The site in question asks a binder to do two kinds of chemistry at once. Small hydrophobic side chains, which favor being covered, lie among polar and charged ones, which are costly to bury without a partner. The target is a stress-response A/B barrel domain-containing protein from Tremellomycetes fungi, possibly just one domain of it, and the binder is a nanobody. Every structure and every verdict on binding here comes from computation, not experiment.

Target sequence: MGKIIHIVLWKLKGNHEVAKEAISALYKVPGAESMKLGPPLIDARAKGFNWGLYSVFSSSEALQKYAVSEEHVKVVENNVKPNIEDILAYDFELDA

Starting nanobody: EVQLVESGGGLVQAGGSLRLSCVASGIIVSKSWLAWYRQPPGNERDWVATIVRDSTLYADSVKGRFTVSRDNAKNTLYLQMNSLEPEDTATYYCWDLVNPIWGQGTLVTVSS

Predicted complex (target, then binder):
């Protein structure tokens, strides 16, 4: 019943526009009900994180299956990890 | 920084058992989202099992034979593999889903 809000923040390295394009491959990974990438509204409050993901999953099990899926692992390994120097992930149950 | 080191692989006869270990540094295993994957020779990497908090999931091919567990004092993730089959032959890796880092792997060979 409880949807999961999956938030990930990154500190991009290298050419930031190249990094953002590479990370956009996440939109092609199935499993989320919705997914959005975007910059911080206020850089000064973001503690150096400069790109973010907001996504919604129908359940904890749906998030787990997404996370371990080969599609997700390939995107993380090939597109995300090479373009980031730090990551913060924060997941919570909506309306819990 | 964050490192994952797998061990415990080896040669075992079909029907046998092995316990794999993944020793972590830079993260706390009991608070992490970790998974076991395996890569059979000449094949792509396959998901085996995952553990987060009190939740575990297993691939259908290993259910009832493999068990994932943790030792918080040793900051170590385990994979207990029972009733091993030749099809379980692979290099086994642990993976941190939160800090997307692979270990170097440990080879398991199951002879018939």
């Amino acid at each position: 019943m409880g949807k999961i809000i999956h938030i990930v923040l990154w500190k991009l390295k290298g050419n930031h526009e190249v990094a953002k394009e590479a990370i956009s491959a996440l939109y092609k990974v199935p499993g989320a009900e919705s997914m959005k990438l975007g910059p911080p509204l206020i850089d000064a409050r973001a503690k150096g994180f400069n790109w973010g993901l907001y996504s919604v999953f129908s359940s904890s099990e749906a998030l787990q299956k997404y996370a371990v899926s080969e599609e997700h692992v390939k995107v993380v390994e090939n597109n995300v990890k090479p373009n980031i120097e730090d990551i913060l992930a924060y997941d919570f149950e909506l309306d819990a | 920084e964050v490192q994952l080191v797998e061990s415990g692989g080896g040669l075992v006869q079909a029907g046998g058992s092995l316990r794999l270990s993944c020793v972590a540094s830079g993260i706390i295993v009991s608070k992490s989202w970790l998974a076991w994957y395996r890569q059979p020779p000449g094949n792509e990497r396959d998901w085996v099992a995952t553990i987060v908090r009190d939740s575990t999931l297993y691939a259908d091919s290993v259910k009832g034979r493999f068990t994932v567990s943790r030792d918080n004092a040793k900051n170590t993730l385990y994979l207990q593999m029972n009733s091993l089959e030749p099809e379980d032959t692979a290099t086994y890796y642990c993976w941190d889903l939160v800090n997307p880092i692979w270990g170097q792997g440990t080879l398991v060979t199951v002879s018939s």

Numbering runs sequentially along each chain, without an antibody scheme. Residues numbered 60 to 91 below are the target's, and all others are the binder's. At the start, the binder's CDR1, CDR2 and framework meet a helical surface around Gln64, Ala67 and Val68, while CDR3 reaches Val76, the loop residue Lys81 and the edge of a strand at Ile87. Each mutant is made from, and compared with, the best design so far.

V98F enlarges a CDR3 valine that only grazes the target's Ile87. The variant gives about the same predicted affinity and is not kept. Phe98 rests against Ala89, farther along the strand, so the ring finds a surface but apparently earns little there.

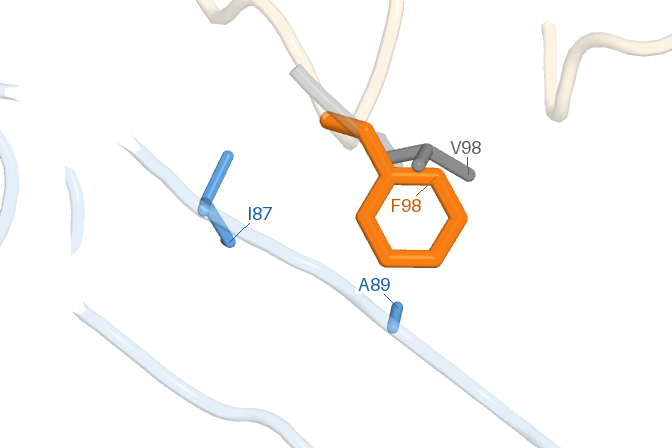
V98F beside the target's Ile87 and Ala89, with the old side chain gray, the new one orange and target residues blue. The close-ups each come from a single predicted structure, whose polar contacts are dashed; the text follows the consensus of the predictions, so the two can differ.

T50Q/S55A/W95F alters three contacts together: in CDR2, Thr50 lies against Val68 and Ser55 hydrogen-bonds to Gln64, while in CDR3, Trp95 covers Val76. With these changes, the best design so far remains the better predicted binder. The mutant cannot be placed reliably on the target, so there are no new contacts to read, and no single mutation can be blamed.

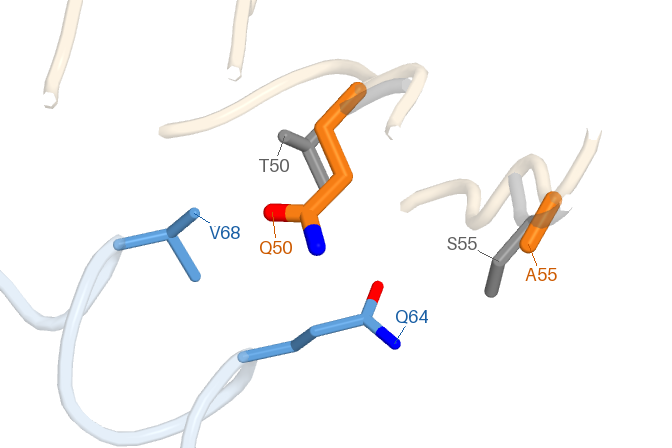
T50Q and S55A, laid onto the earlier design's pose, with the target's Gln64 and Val68.

V52I adds a methyl group to a CDR2 residue that leans on Gln64. Predicted binding comes out level, and the valine stays. Ile52 touches the same glutamine, and Trp95 picks up Val73, but neither makes an evident difference.

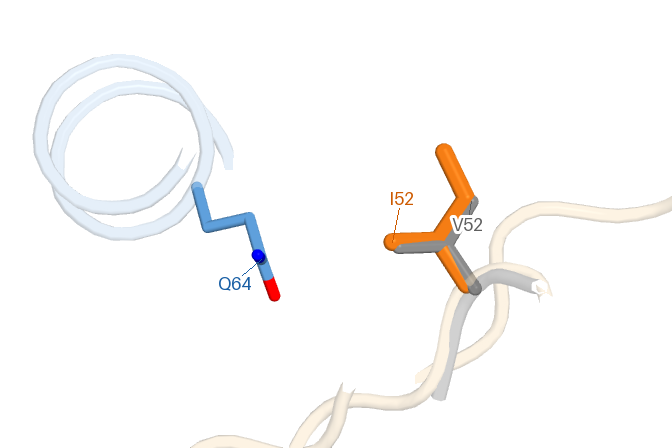
V52I beside the target's Gln64.

S55I replaces the serine that hydrogen-bonds to Gln64 with a branched hydrocarbon. Predicted affinity falls, and the mutation is dropped. No trustworthy pose emerges. Losing the hydroxyl could matter, but so could forcing a bulky side chain into a CDR2 turn.

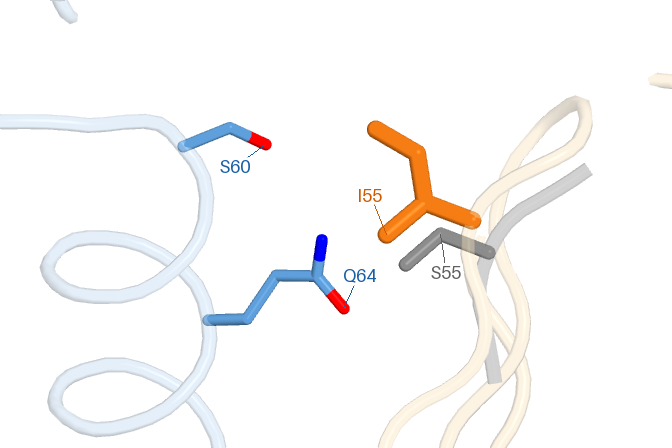
S55I with the target's Ser60 and Gln64.

I101V trims a CDR3 residue at the fringe of the target's Lys81. The mutant is expected to match the best design so far, which stays in place. Val101 is just as marginal, and Trp95 again gains Val73. The missing methyl group was probably doing little.

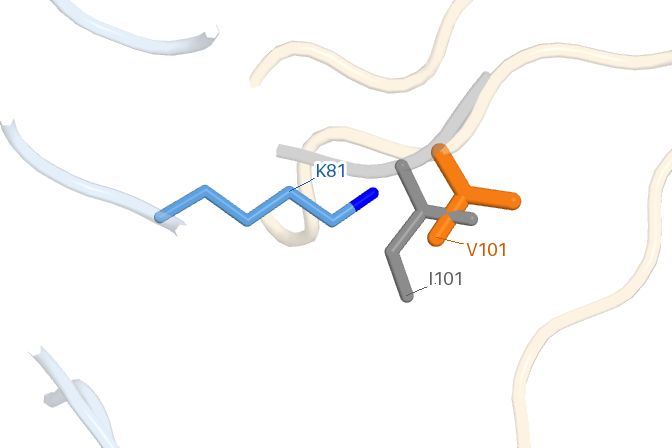
I101V next to the target's Lys81.

W33L removes the CDR1 indole that spreads over Leu63, Gln64 and Ala67. Modelled binding is about unchanged, and the mutation is not adopted. Leu33 only skims Gln64, Ala67 and Val68, while Trp95 gains Val73. Tryptophan's full bulk seems dispensable in this design, despite its broad contact.

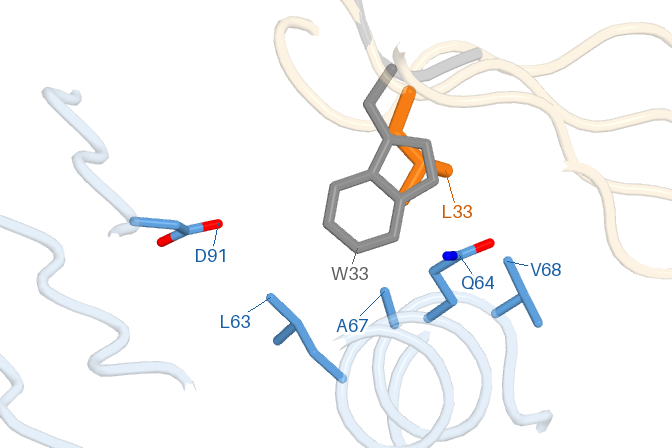
W33L with the target's Leu63, Gln64, Ala67, Val68 and Asp91.

L97P puts proline in place of a CDR3 leucine that sits against Ala67. The variant loses predicted affinity and is discarded. Its position on the target is uncertain. Proline restricts the backbone and has no amide hydrogen, so it may disturb the shape of the loop.

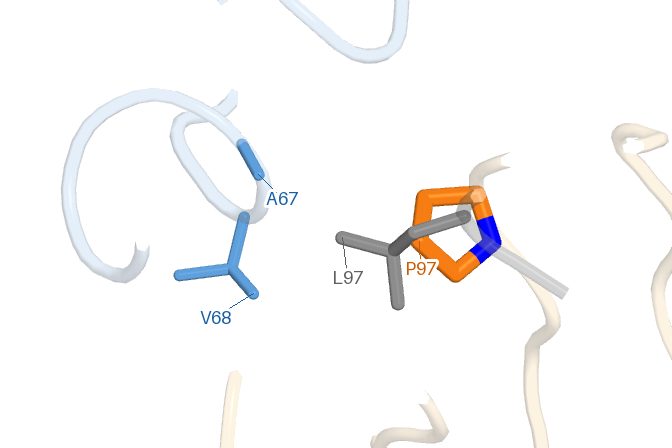
L97P near the target's Ala67 and Val68.

L57F gives an aromatic ring to a CDR2 position that contacts Gln64. The mutant is predicted to outperform the best design so far and takes its place. Phe57 spans both Glu61 and Gln64, plausibly because a flat ring can cover the methylene stems of polar side chains. The neighborhood also rearranges: Thr50 takes over the hydrogen bond to Gln64 from Ser55, Val52 loses its contact, and Trp95 reaches Glu77. The serine's hydrogen bond is therefore not essential in itself.

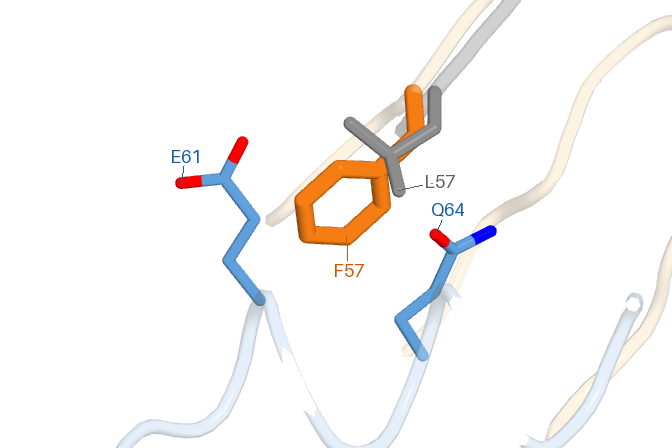
L57F with the target's Glu61 and Gln64.

W33F/L97N/N99Y changes the tryptophan over Leu63, Gln64 and Ala67, the leucine on Ala67, and a CDR3 asparagine that brushes Ile87. Computed binding improves, and all three mutations are carried forward. Phe33 trades Leu63 for Val68 while holding Gln64 and Ala67. Asn97 makes only light contact with Ala67 and His72, as does Tyr99 with Lys81, and Trp95 leaves Glu77. A better-seated ring at 33 is one possible explanation, but the credit cannot be divided.

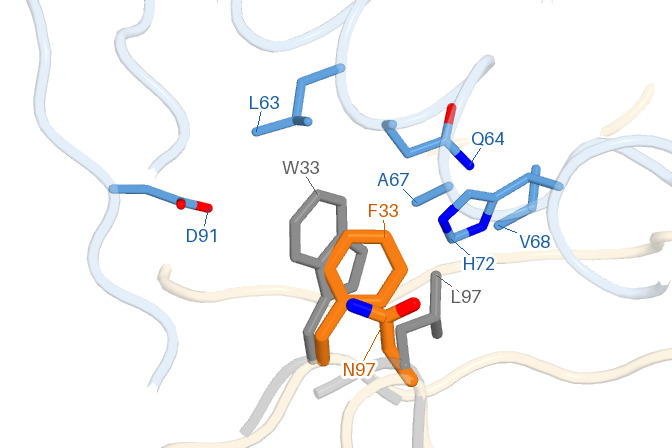
W33F and L97N among the target's Leu63, Gln64, Ala67, Val68, His72 and Asp91.

P100R replaces a CDR3 proline that rests on Val76 and hydrogen-bonds through its backbone to Lys81. The variant shows a loss in predicted affinity and is set aside. Arg100 preserves both contacts, so they do not explain the loss. It forms no salt bridge with nearby Glu77, and its charge may be unwelcome beside Lys81.

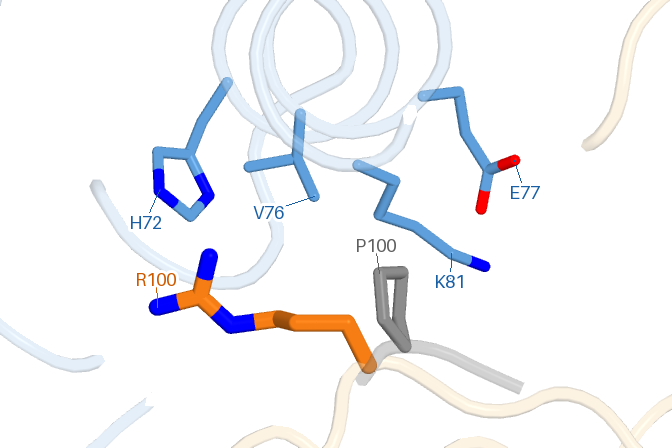
P100R with the target's His72, Val76, Glu77 and Lys81.

V98P introduces proline at the valine that grazes Ile87. The best design so far is expected to bind better than this mutant, and it stays. Pro98 meets Ala89, and the framework's Arg45 and Trp102 engage Glu77, the former through a salt bridge, but Phe33 loses Val68. A constrained CDR3 may shift the binder at a cost these new contacts do not repay.

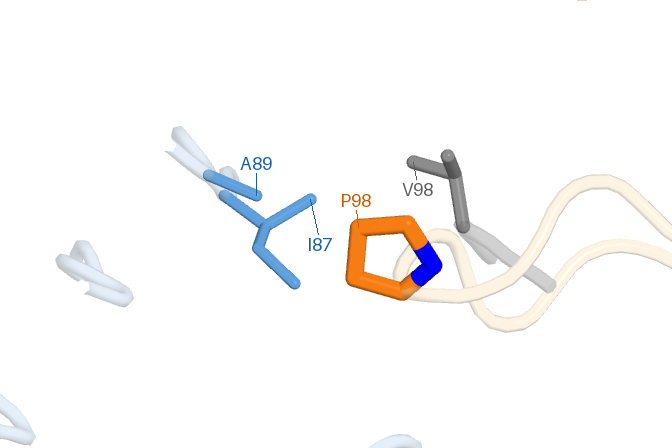
V98P beside the target's Ile87 and Ala89.

V98A shortens that same valine at the edge of Ile87. Predicted binding is on a par with the best design so far, so valine remains. Ala98 likewise only brushes Ile87, which suggests that valine's two methyl groups contribute little.

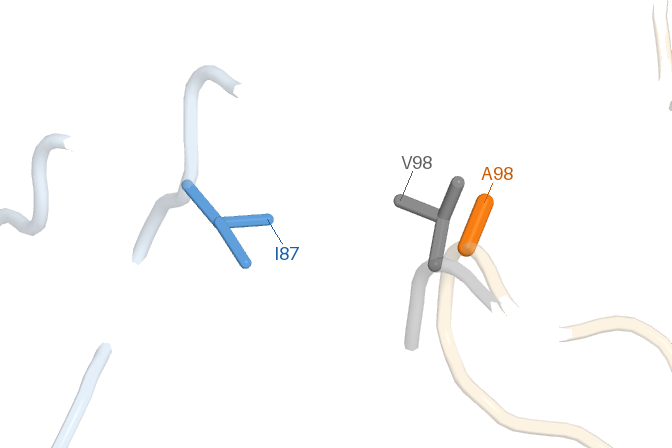
V98A next to the target's Ile87.

V98L lengthens the valine, with its faint Ile87 contact, by one carbon. The variant gains predicted affinity and becomes the best design so far. Leu98 settles properly against Ile87. The likely lesson concerns reach and shape: alanine and valine fall short, phenylalanine and proline meet Ala89 instead, and leucine fits the isoleucine.

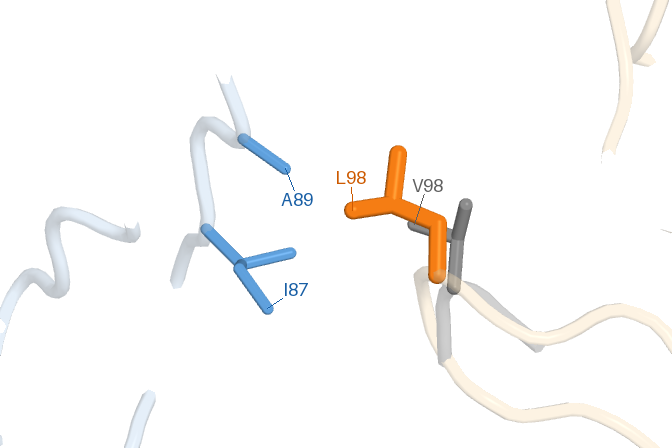
V98L with the target's Ile87 and Ala89.

F33R swaps the ring covering Gln64, Ala67 and Val68 for a charged chain. The mutant is predicted to bind far more weakly and is rejected. Arg33 hydrogen-bonds to Gln64 but gives up the ring's packing. New contacts from Trp95 to Val73, Pro100 to Lys81 and Trp102 to Glu77 do not compensate. Alanine and valine offer a charge nothing, so arginine is probably costly to hold here.

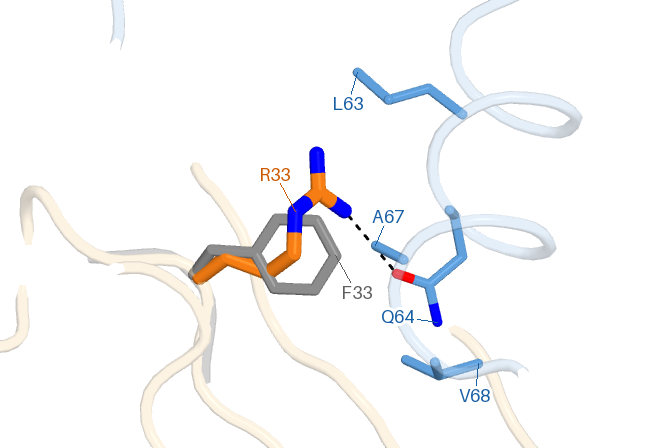
F33R with the target's Leu63, Gln64, Ala67 and Val68.

F33L puts a smaller hydrophobic residue over that same patch of Gln64, Ala67 and Val68. Modelled binding weakens, and phenylalanine is retained. Leu33 scarcely reaches Ala67 and Val68, and so presumably underfills the space. Leucine matched tryptophan earlier, which hints that phenylalanine suits this spot better than either, although the two comparisons use different backgrounds.

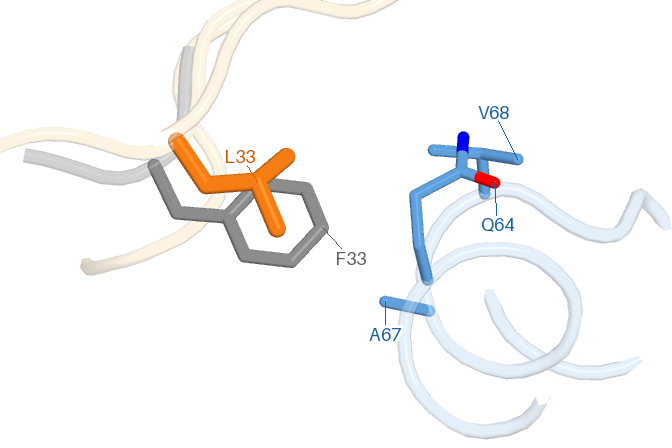
F33L with the target's Gln64, Ala67 and Val68.

P100V exchanges the proline that contacts Val76 and Lys81 for a small branched residue. Predicted affinity rises, and the mutation is kept. Val100 retains the Val76 contact and the backbone hydrogen bond to Lys81, and adds contact with Glu77. Trp95 gains Val73, and Tyr99 now lies against Ile87. Removing proline may let the loop settle, provided the replacement is compact, as arginine is not.

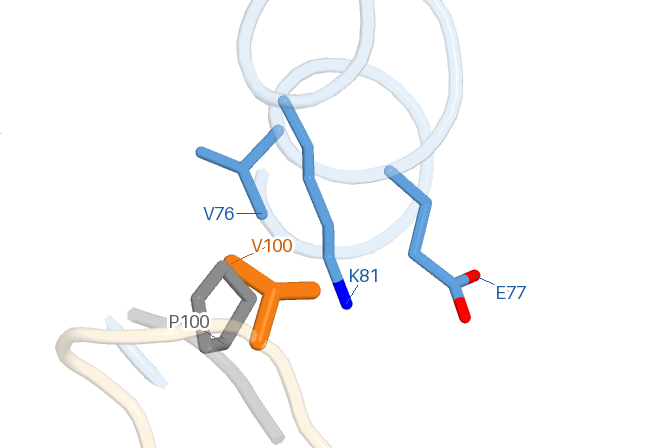
P100V with the target's Val76, Glu77 and Lys81.

Y99I replaces the tyrosine, which now contacts Ile87 and makes a backbone hydrogen bond to Lys81. The best design so far is predicted to be much the stronger binder, and tyrosine stays. Ile99 loses both interactions, keeping only a glancing touch on Lys81. Val100 also leaves Glu77, though Leu98 gains Ala89. The ring probably helps position this whole stretch of CDR3, a job that hydrophobicity alone does not do.

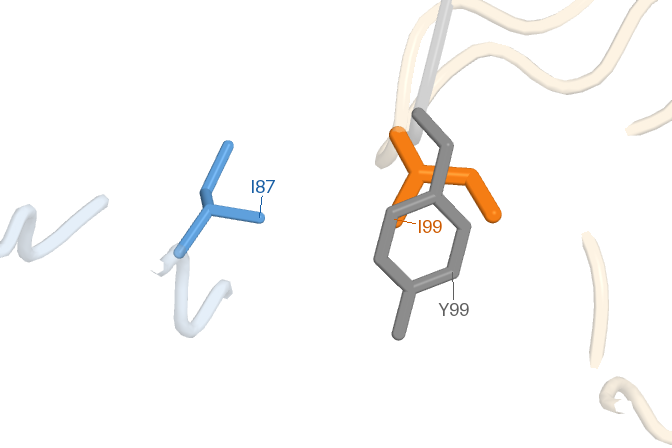
Y99I beside the target's Ile87.

T50H enlarges the threonine that both touches and hydrogen-bonds to Gln64. Computed binding declines, so the mutation is left behind. His50 keeps a hydrogen bond to Gln64 and contacts Val68, and Val52 returns to Gln64, but Phe57 loses Glu61. The imidazole may crowd the arrangement that favors Phe57.

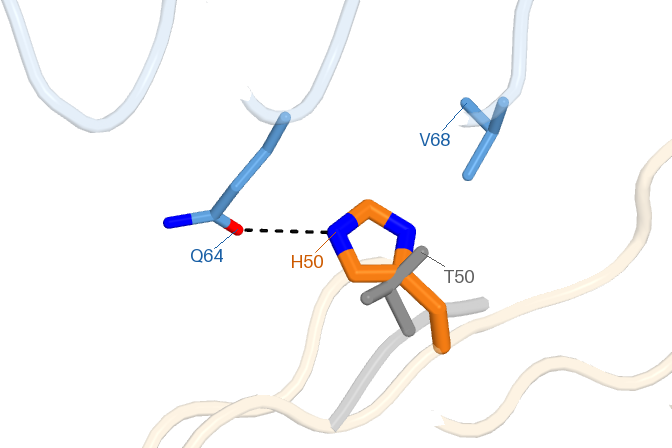
T50H with the target's Gln64 and Val68.

V100S puts a small polar residue in place of the valine that contacts Val76 and Glu77 and bonds through its backbone to Lys81. The variant brings a gain in predicted affinity and is adopted. Ser100 gives up the packing, keeps the backbone bond and hydrogen-bonds to Glu77. A hydroxyl is plausibly a better neighbor for that carboxylate than a methyl group.

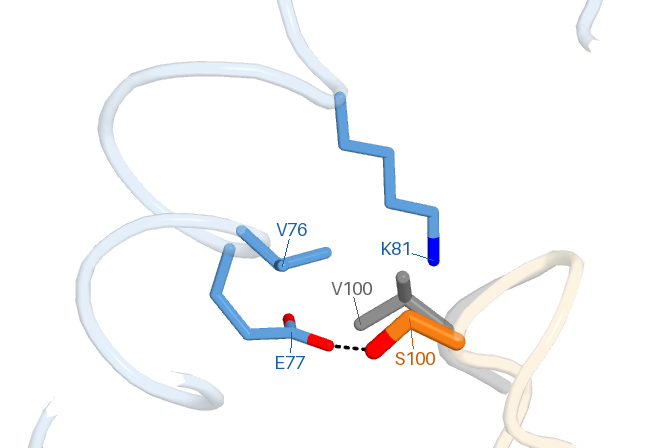
V100S with the target's Val76, Glu77 and Lys81.

The best design overall is W33F/L57F/L97N/V98L/N99Y/P100S. It is predicted to bind far better than the starting nanobody, and its interface is modelled with confidence.

Final nanobody: EVQLVESGGGLVQAGGSLRLSCVASGIIVSKSFLAWYRQPPGNERDWVATIVRDSTFYADSVKGRFTVSRDNAKNTLYLQMNSLEPEDTATYYCWDNLYSIWGQGTLVTVSS

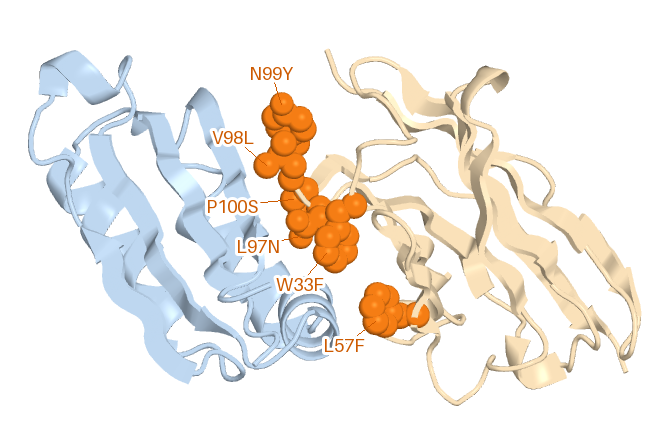
The final complex, with the target pale blue, the binder pale orange and side chains that differ from the start as orange spheres.

On the target's helical face, the predictions favor aromatic cover with a well-placed polar partner. Phe33 covers Gln64, Ala67 and Val68, Phe57 spans Glu61 and Gln64, and the compact Thr50 hydrogen-bonds to Gln64. Trp95 meets Val73, and the framework's Tyr37 and Trp47 close around Val68, with Tyr37 also bonding to its backbone. Those two framework residues are never varied here, nor is Glu44, which remains near the like-charged Glu70.

Toward the strand and loop, the predictions favor leucine at 98 and tyrosine at 99 against Ile87. Position 100 does best with a small hydrogen-bonding side chain that joins Trp102 in pairing with Glu77 while its backbone holds Lys81. Modest changes at 52 and 101 matter little. The predictions disfavor arginine at 33 or 100, proline at 97 or 98, isoleucine at 55 or 99, histidine at 50, and leucine in place of Phe33. Above all, they favor side chains whose size and polarity match their particular patch of the target, since extra contacts alone do not reliably help.